A binder for this site has to satisfy two kinds of chemistry at once. Part of the target, a phosphoserine phosphatase from an unclassified Clostridium, offers a β-strand whose backbone needs hydrogen-bond partners. Beside it lie hydrophobic helix faces that need covering, bordered by polar and charged loops.

The target sequence is: MKNLKLVCFDLDDTLIREIHSVMLPCILNGKEKEHSLIQEQEEKGLLDYISADYLRSELLLGLEECKIAQSFLEIAKPLKNIKSVVEALHEQNIKCIVITVGPKQVAKVVCDIWGFDYYYGSDYEVVEGVFTGKILNYIGAEQKIECLQDFCSQGDYNSN

The starting design, a 63-residue minibinder, is: GFEILHIAPDPDGDPDKLRIYRFDPKTGEWESDDPSKPKIKSSYNPNSENADDLLKLIEDFQK

A model of the two together, with the target as the first chain:
Amino acid sequence: MKNLKLVCFDLDDTLIREIHSVMLPCILNGKEKEHSLIQEQEEKGLLDYISADYLRSELLLGLEECKIAQSFLEIAKPLKNIKSVVEALHEQNIKCIVITVGPKQVAKVVCDIWGFDYYYGSDYEVVEGVFTGKILNYIGAEQKIECLQDFCSQGDYNSN
Amino acid sequence: GFEILHIAPDPDGDPDKLRIYRFDPKTGEWESDDPSKPKIKSSYNPNSENADDLLKLIEDFQK
């Protein structure tokens, strides 16, 4: 029998659909049109996804961080039954974490709502509760491996 | 040892599909049938709106 101890879930197009983790705060900040323009340029190959993410982060300037938690469930399109799935995995002694390229602040809200054990996401800068439009620490697709190694190095997963 | 799964969209495949990857924490490498791609364990219904389908895939992986 396999000895599964950890399941890591991507956020965008895995736990939430249609409205991605960076698009949700853009909508809250009244920047949906600007987001759509960046997305169109990315789809046409005029922007790489990293450059597009830095442009999308600028659209968050002035947004209060607390608004994400307040409005997440009214805007997001999450799968049904996420919490009961996490609970079922926990009953099997399996930890569940969320990892995203998107804002860590959205991943945190997801953890708080559905009971995930930990999260990783790009560090969108917040000063005195307000987004500055900057990214301090970007987690691209390649950096997700490093996040998983970091989580596993916390002692619980190095014992084999 | 123990196993770790990563459930994520397939970056090289149909955007409506998910992949399940087995991760080796000692090497930092993903286990795959194709050395250039993450391992795909099962098909996933891209129209599913229910996380119970993800749980089913995870449980089937444990067999």

At the outset, the binder's first strand pairs with the target strand running from Lys5 to Phe9. The binder's helix lays Ala51, Leu54, Leu55 and Ile58 against a hydrophobic patch that includes the target's Phe9, Leu79, Val85 and Leu89. Every structure here is computed, and every statement about binding rests on a predicted score for the interface, not on a measurement. Each step mutates the running best and is compared with it.

Step 1 is Tyr44Phe/Lys63Ile. The binder's Tyr44 hydrogen-bonds to the target's Arg17, while Lys63 has no stable partner. The variant ranks lower. No reliable pose emerges, so the new contacts are unknown. Losing the tyrosine hydroxyl may matter, but its effect cannot be separated from that of the isoleucine.

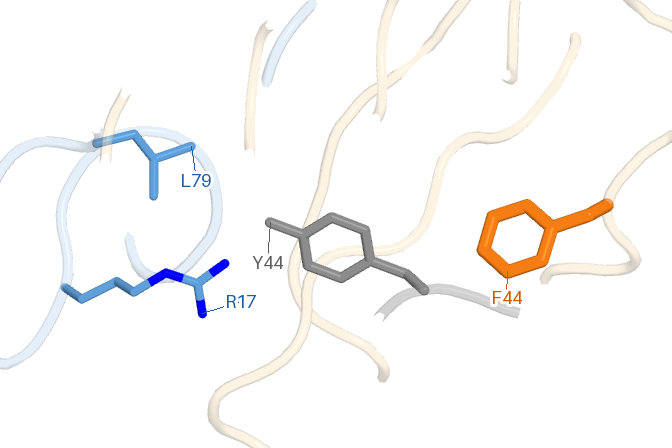
Tyr44Phe, laid onto the earlier pose, near the target's Arg17 and Leu79; in the close-ups the old side chain is gray, the new one orange and target residues blue. The close-ups each come from a single predicted structure, whose polar contacts are dashed; the discussion ignores those that don't recur across predictions.

Step 2, Lys26Ala, shortens a loop residue that makes no lasting contact with the target. The rank is essentially unchanged, and the starting design stays. Alanine finds no partner either, which suggests that this position contributes little.

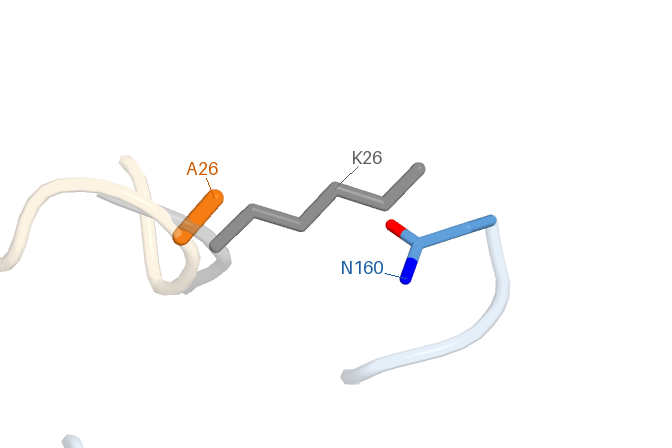
Lys26Ala, with the target's Asn160.

Step 3 combines Gly1Ala/Leu5Lys. The backbone of Gly1 bonds to the target's Asn3. The binder's Leu5 rests on the target's Leu4 and pairs through its backbone with the target's Leu6 and Cys8. The modelled interaction gets much weaker, and the complex cannot be placed with confidence. A charge among these nonpolar neighbours could be costly, though alanine may share the blame.

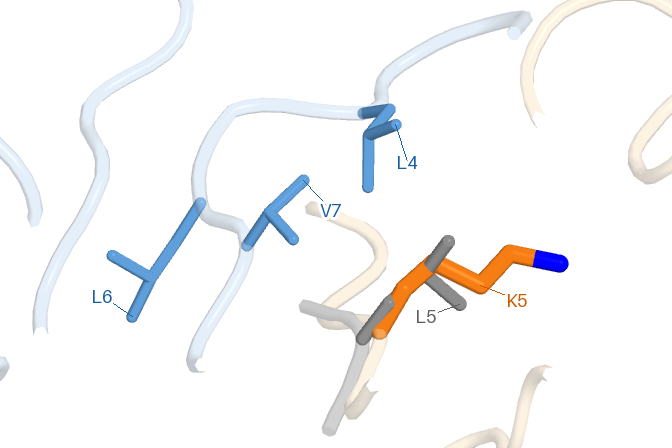
Leu5Lys beside the target's Leu4, Leu6 and Val7.

Step 4, Leu5Arg/Lys26Ile, replaces the same strand leucine along with the uninvolved loop lysine. This variant is far inferior by the score and also lacks a dependable pose. Neither step isolates position 5, but their common feature suggests that a long, positive side chain fits poorly there in the starting arrangement.

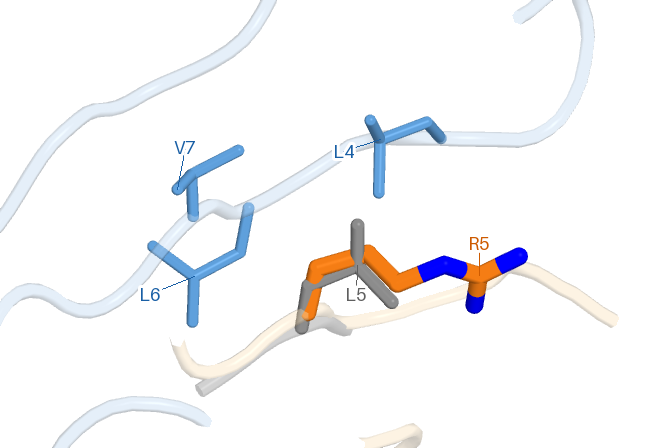
Leu5Arg beside the target's Leu4, Leu6 and Val7.

Step 5 turns to the helix with Leu55Phe/Gln62Arg. Leu55 lies against the target's Val85 and Leu89, and Gln62 against its Leu4. The variant is predicted to bind more weakly. Its placement is too uncertain to read contacts from, so crowding by the ring and an unwelcome charge both remain possible explanations.

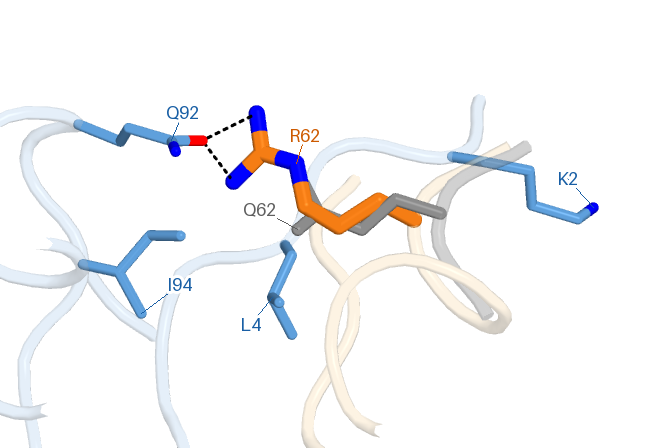
Gln62Arg among the target's Lys2, Leu4, Gln92 and Ile94.

Step 6 is Ala8Gly/Leu18Asn. The binder's Ala8 sits on the target's Asp10, and Leu18 only grazes the target's Asp13, Thr14 and Arg17. The pair ranks far higher and becomes the running best. The pose shifts: Gly8 now brushes the target's Asn3, and Asn18 its Cys152 and Asn158. The binder's Ser48 gains a backbone hydrogen bond to the target's Arg17, while the binder's Glu3 loses its pairing with the target's Asn3. Since both new residues make only light contact, the benefit probably comes from reseating the binder, and neither mutation can be credited alone.

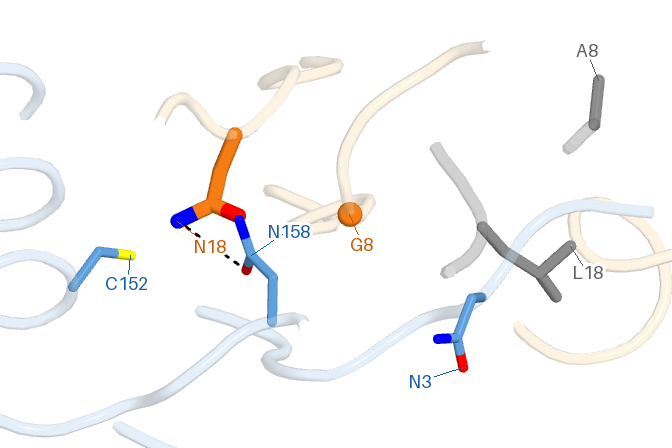
Ala8Gly/Leu18Asn, with the old binder laid onto the new pose, near the target's Asn3, Cys152 and Asn158.

Step 7, Asn50Asp/Asp52Asn, swaps an amide and an acid at the start of the binder's helix. Asn50 hydrogen-bonds to the target's Asn81, and Asp52 lightly touches its Asn81, Ser84 and Val85. Predicted binding is much weaker. Asp50 keeps the hydrogen bond and Asn52 remains a marginal contact, but the pose moves again. The binder's Glu3 returns to the target's Asn3, and its Tyr44 and Ser48 lose their bonds to the target's Arg17. Moving the charge appears to undo part of the preceding rearrangement.

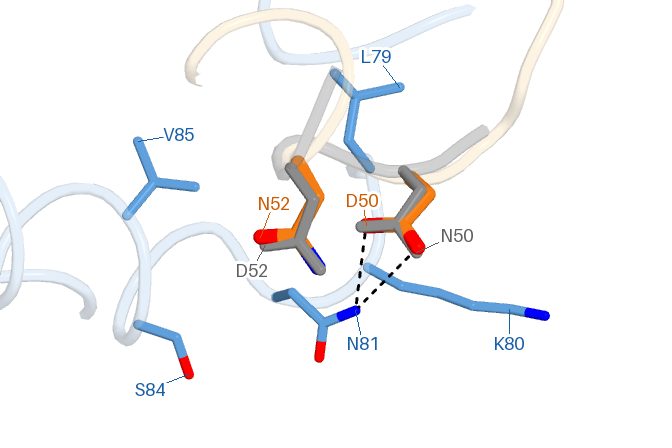
Asn50Asp/Asp52Asn beside the target's Leu79, Lys80, Asn81, Ser84 and Val85.

In step 8 the mutation is His6Leu. In the current pose, this strand histidine hardly reaches the target's Leu4 and Leu6. The modelled interaction gets stronger, and the leucine is carried forward. It packs against the target's Leu4 and Val7, nonpolar side chains that probably suit it better than they suit a polar imidazole. The binder's Gly1 and Phe2 also engage the target's Asp13 and Thr14, respectively, although its Glu3 comes close to the like charge of the target's Asp10.

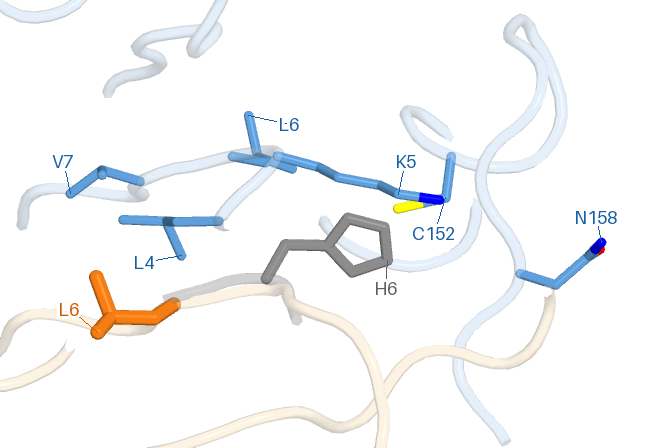
His6Leu, with the target's Leu4, Lys5, Leu6, Val7, Cys152 and Asn158.

Step 9, Asp12Glu/Arg19Ile, changes two binder residues with no consistent target contact. The result is superior by the score and takes over as the running best. Glu12 remains unengaged, whereas Ile19 settles on the target's Met1, joined by the binder's Tyr21 and Phe61. The binder's Leu5 and Ile20 meanwhile lose their packing on the target's Leu148. A hydrophobic cluster around the methionine is the likely gain, though the isoleucine is not tested alone.

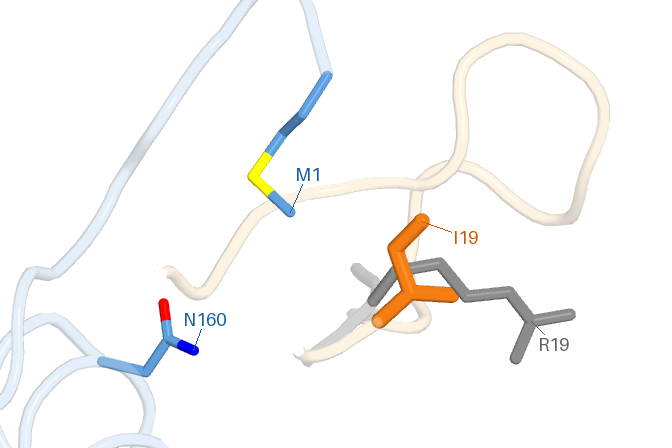
Arg19Ile, with the target's Met1 and Asn160.

Step 10 tries Leu5Ile/Ala51Leu. The binder's Leu5 now pairs with and packs against the target's Cys8. Ala51 nestles among the target's Leu79, Ile82 and Val85, with a backbone bond to its Lys80. This variant ranks lower. Both backbone links survive, Ile5 reaches the target's Leu148, and Leu51 adds the target's Phe9. However, the binder's Leu54 and Ile58 lose the target's Leu79 and Val7, respectively. The larger residue at 51 may be propping the helix away from its patch.

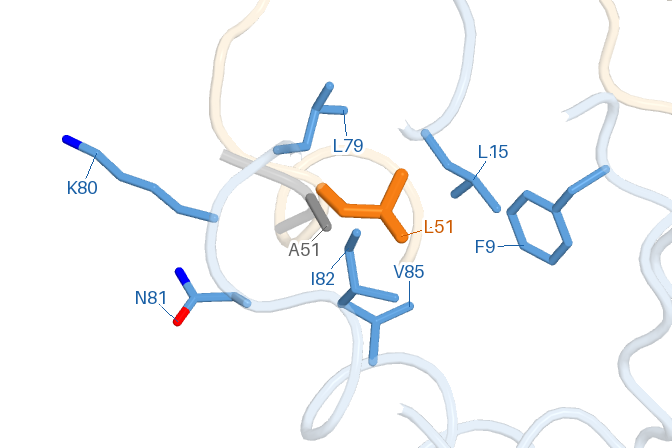
Ala51Leu among the target's Phe9, Leu15, Leu79, Lys80, Asn81, Ile82 and Val85.

Step 11, Tyr21Phe, removes the hydroxyl from a binder ring that lies on the target's Met1. The predicted strength of binding holds about level, and tyrosine stays. Phenylalanine makes the same contact, so the ring seems to be what the methionine uses.

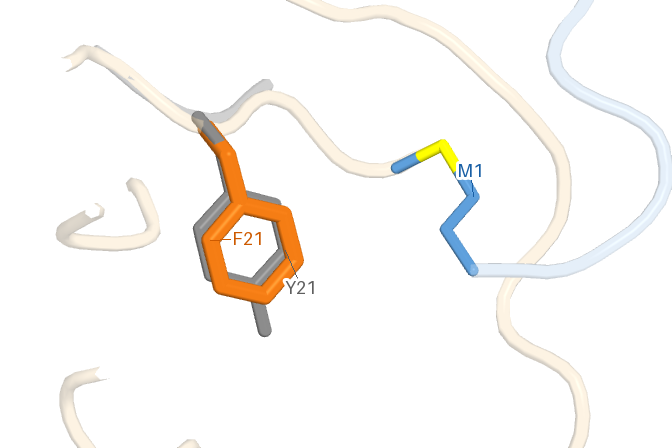
Tyr21Phe against the target's Met1.

Step 12 is Gly1Lys, at a residue whose backbone hydrogen-bonds to the target's Asp13. The variant ranks about the same and is not adopted. Lysine preserves that bond but forms no salt bridge with the aspartate, consistent with a contact that depends little on the side chain.

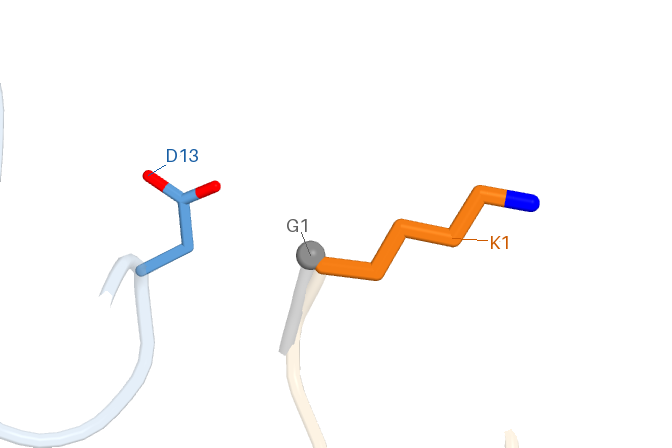
Gly1Lys beside the target's Asp13.

Step 13 joins Leu5Gln/Ile20Tyr. The binder's Leu5 contacts the target's Cys8, and Ile20 skims the target's Ile145 and Leu148. By the score there is little to choose, so the running best stands. Gln5 keeps the backbone pairing but gives up the packing, while Tyr20 rests on the target's Leu148. The two effects may cancel, or both may be small.

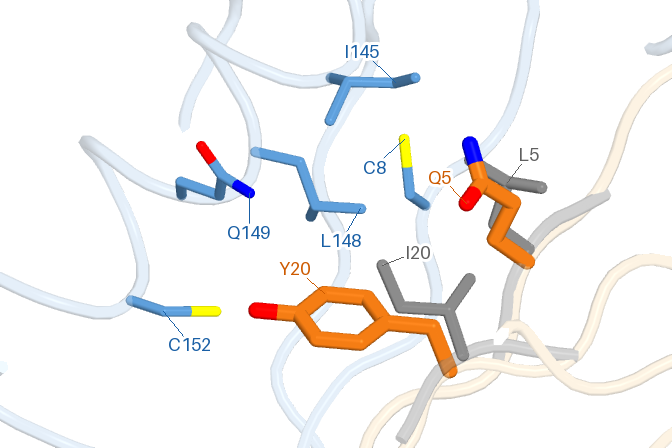
Leu5Gln/Ile20Tyr, with the target's Cys8, Ile145, Leu148, Gln149 and Cys152.

Step 14 tests Ile7Glu. The binder's Ile7, originally paired with the target's Cys8 and Asp10, now pairs with its Lys5 and Leu6 and packs on its Leu6 and Leu148. With glutamate the modelled interaction gets weaker. All of these contacts persist, so the likely cost is chemical: a carboxylate between leucines gives up water without gaining a compensating partner.

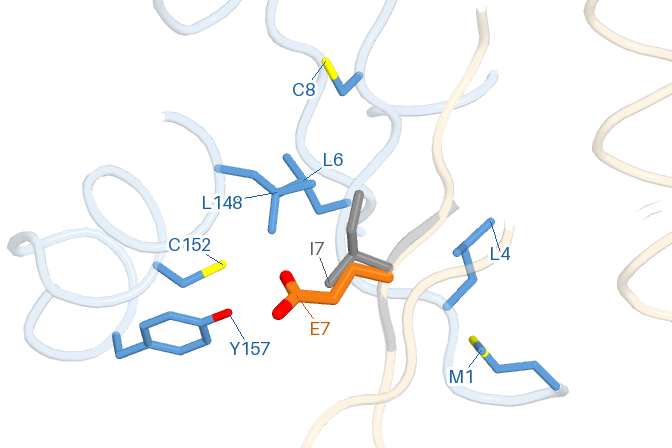
Ile7Glu among the target's Met1, Leu4, Leu6, Cys8, Leu148, Cys152 and Tyr157.

Step 15 is Tyr44Met/Asn50Tyr. Tyr44 by now has only a glancing contact with the target's Leu79, while Asn50 still hydrogen-bonds to the target's Asn81. The double mutant is inferior by the score. Met44 has no regular partner, and Tyr50 trades the hydrogen bond for packing on the target's Lys80. The binder's Glu59 also loses its bond to the target's Gln92. These lost polar links may explain the decline, but the two mutations cannot be disentangled.

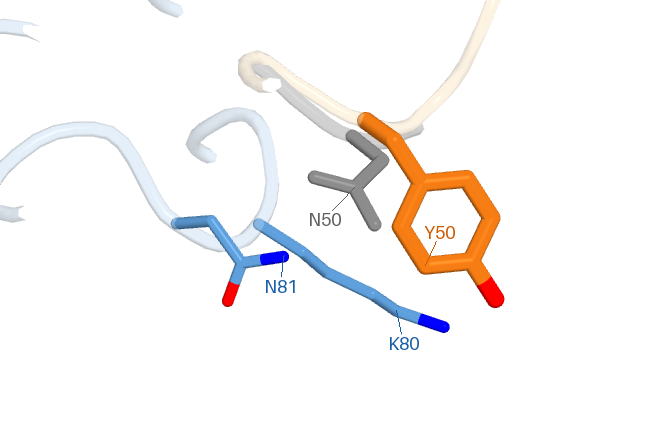
Asn50Tyr beside the target's Lys80 and Asn81.

Step 16, Pro15Asp, alters a loop residue that just reaches the target's Lys5. The ranking scarcely moves, and proline is kept. Aspartate makes no persistent contact, so the nearby lysine apparently offers it no useful charge pairing.

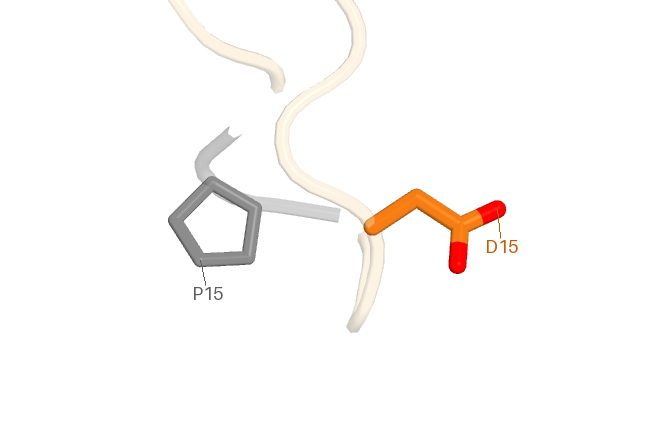
Pro15Asp, with the old binder laid onto the new pose and no target residue close enough to be drawn.

Step 17 makes the single mutation Ala51Ile, where alanine fits among the target's Leu79, Ile82 and Val85 and bonds to the backbone of its Lys80. The variant is predicted to bind more weakly. Like leucine before it, isoleucine keeps these contacts and reaches the target's Phe9. Again the neighbours suffer, as the binder's Leu54 and Ile58 lose the target's Leu79 and Phe9, respectively. This isolated change supports the inference that bulk here disturbs the seating of the helix.

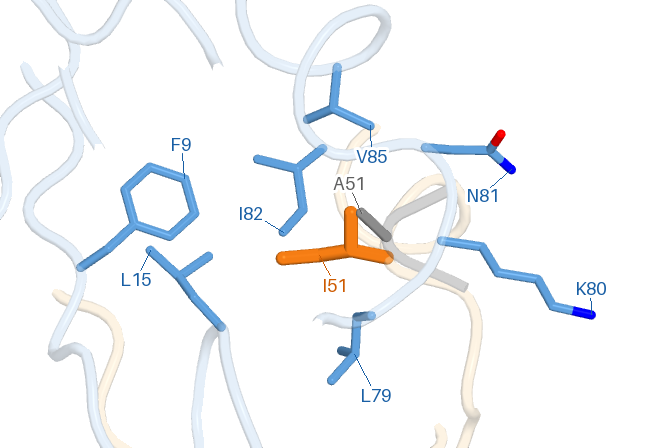
Ala51Ile among the target's Phe9, Leu15, Leu79, Lys80, Asn81, Ile82 and Val85.

Step 18, Leu5Val, shortens the binder side chain that lies against the target's Cys8. The modelled interaction is about as strong as before, and leucine stays. Valine retains both the packing and the backbone pairing. Together with the glutamine variant, this suggests that in the present pose the backbone matters more than the exact side chain.

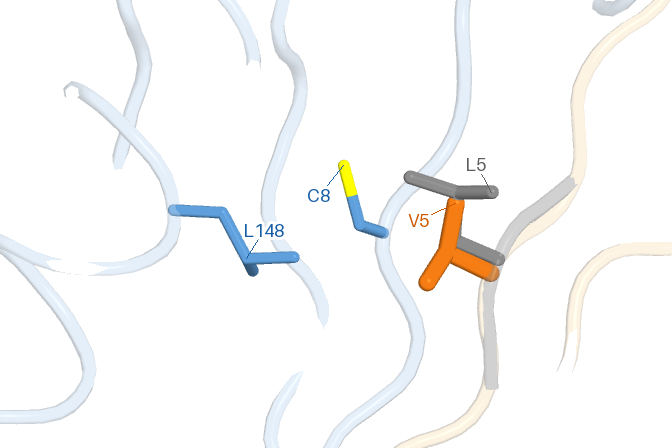
Leu5Val, with the target's Cys8 and Leu148.

The overall best is the design from step 9, carrying His6Leu/Ala8Gly/Asp12Glu/Leu18Asn/Arg19Ile. It ranks far above the start, and its interface is predicted with confidence.

Its sequence is: GFEILLIGPDPEGDPDKNIIYRFDPKTGEWESDDPSKPKIKSSYNPNSENADDLLKLIEDFQK

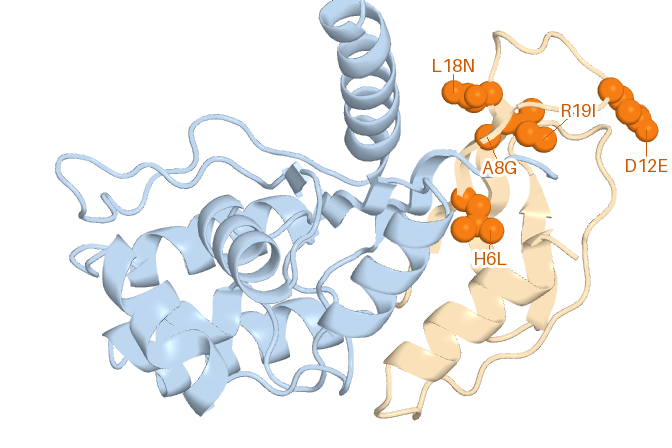
The whole final complex, with the target pale blue, the binder pale orange and the side chains that differ from the start as orange spheres.

For this target, the predictions favor a binder strand that pairs with the target's backbone through positions 3, 5 and 7. Positions 6 and 7 do best with aliphatic side chains, the first facing the target's Leu4 and Val7, the second its Leu6 and Leu148. Gly8 and Asn18 are favored as a pair, apparently for the pose they allow. Nonpolar groups at binder positions 19, 21 and 61 gather around the target's Met1, and either tyrosine or phenylalanine serves at 21.

On the helix, the predictions favor a small Ala51 that lets Leu54, Leu55 and Ile58 reach the hydrophobic patch. Polar residues secure the margins in the model: the binder's Asn50 and Asp52 bond to the target's Asn81, Glu49 to its Arg17, and Glu59 and Gln62 to its Gln92.

The changes to avoid are bulk at binder position 51, an acid at 7, and swapping the amide and acid at 50 and 52. Lysine or arginine at 5 is also suspect, although each is tested only in the starting pose and alongside another mutation. Binder positions 1, 15 and 26 tolerate the single changes tried there, with no predicted gain in binding.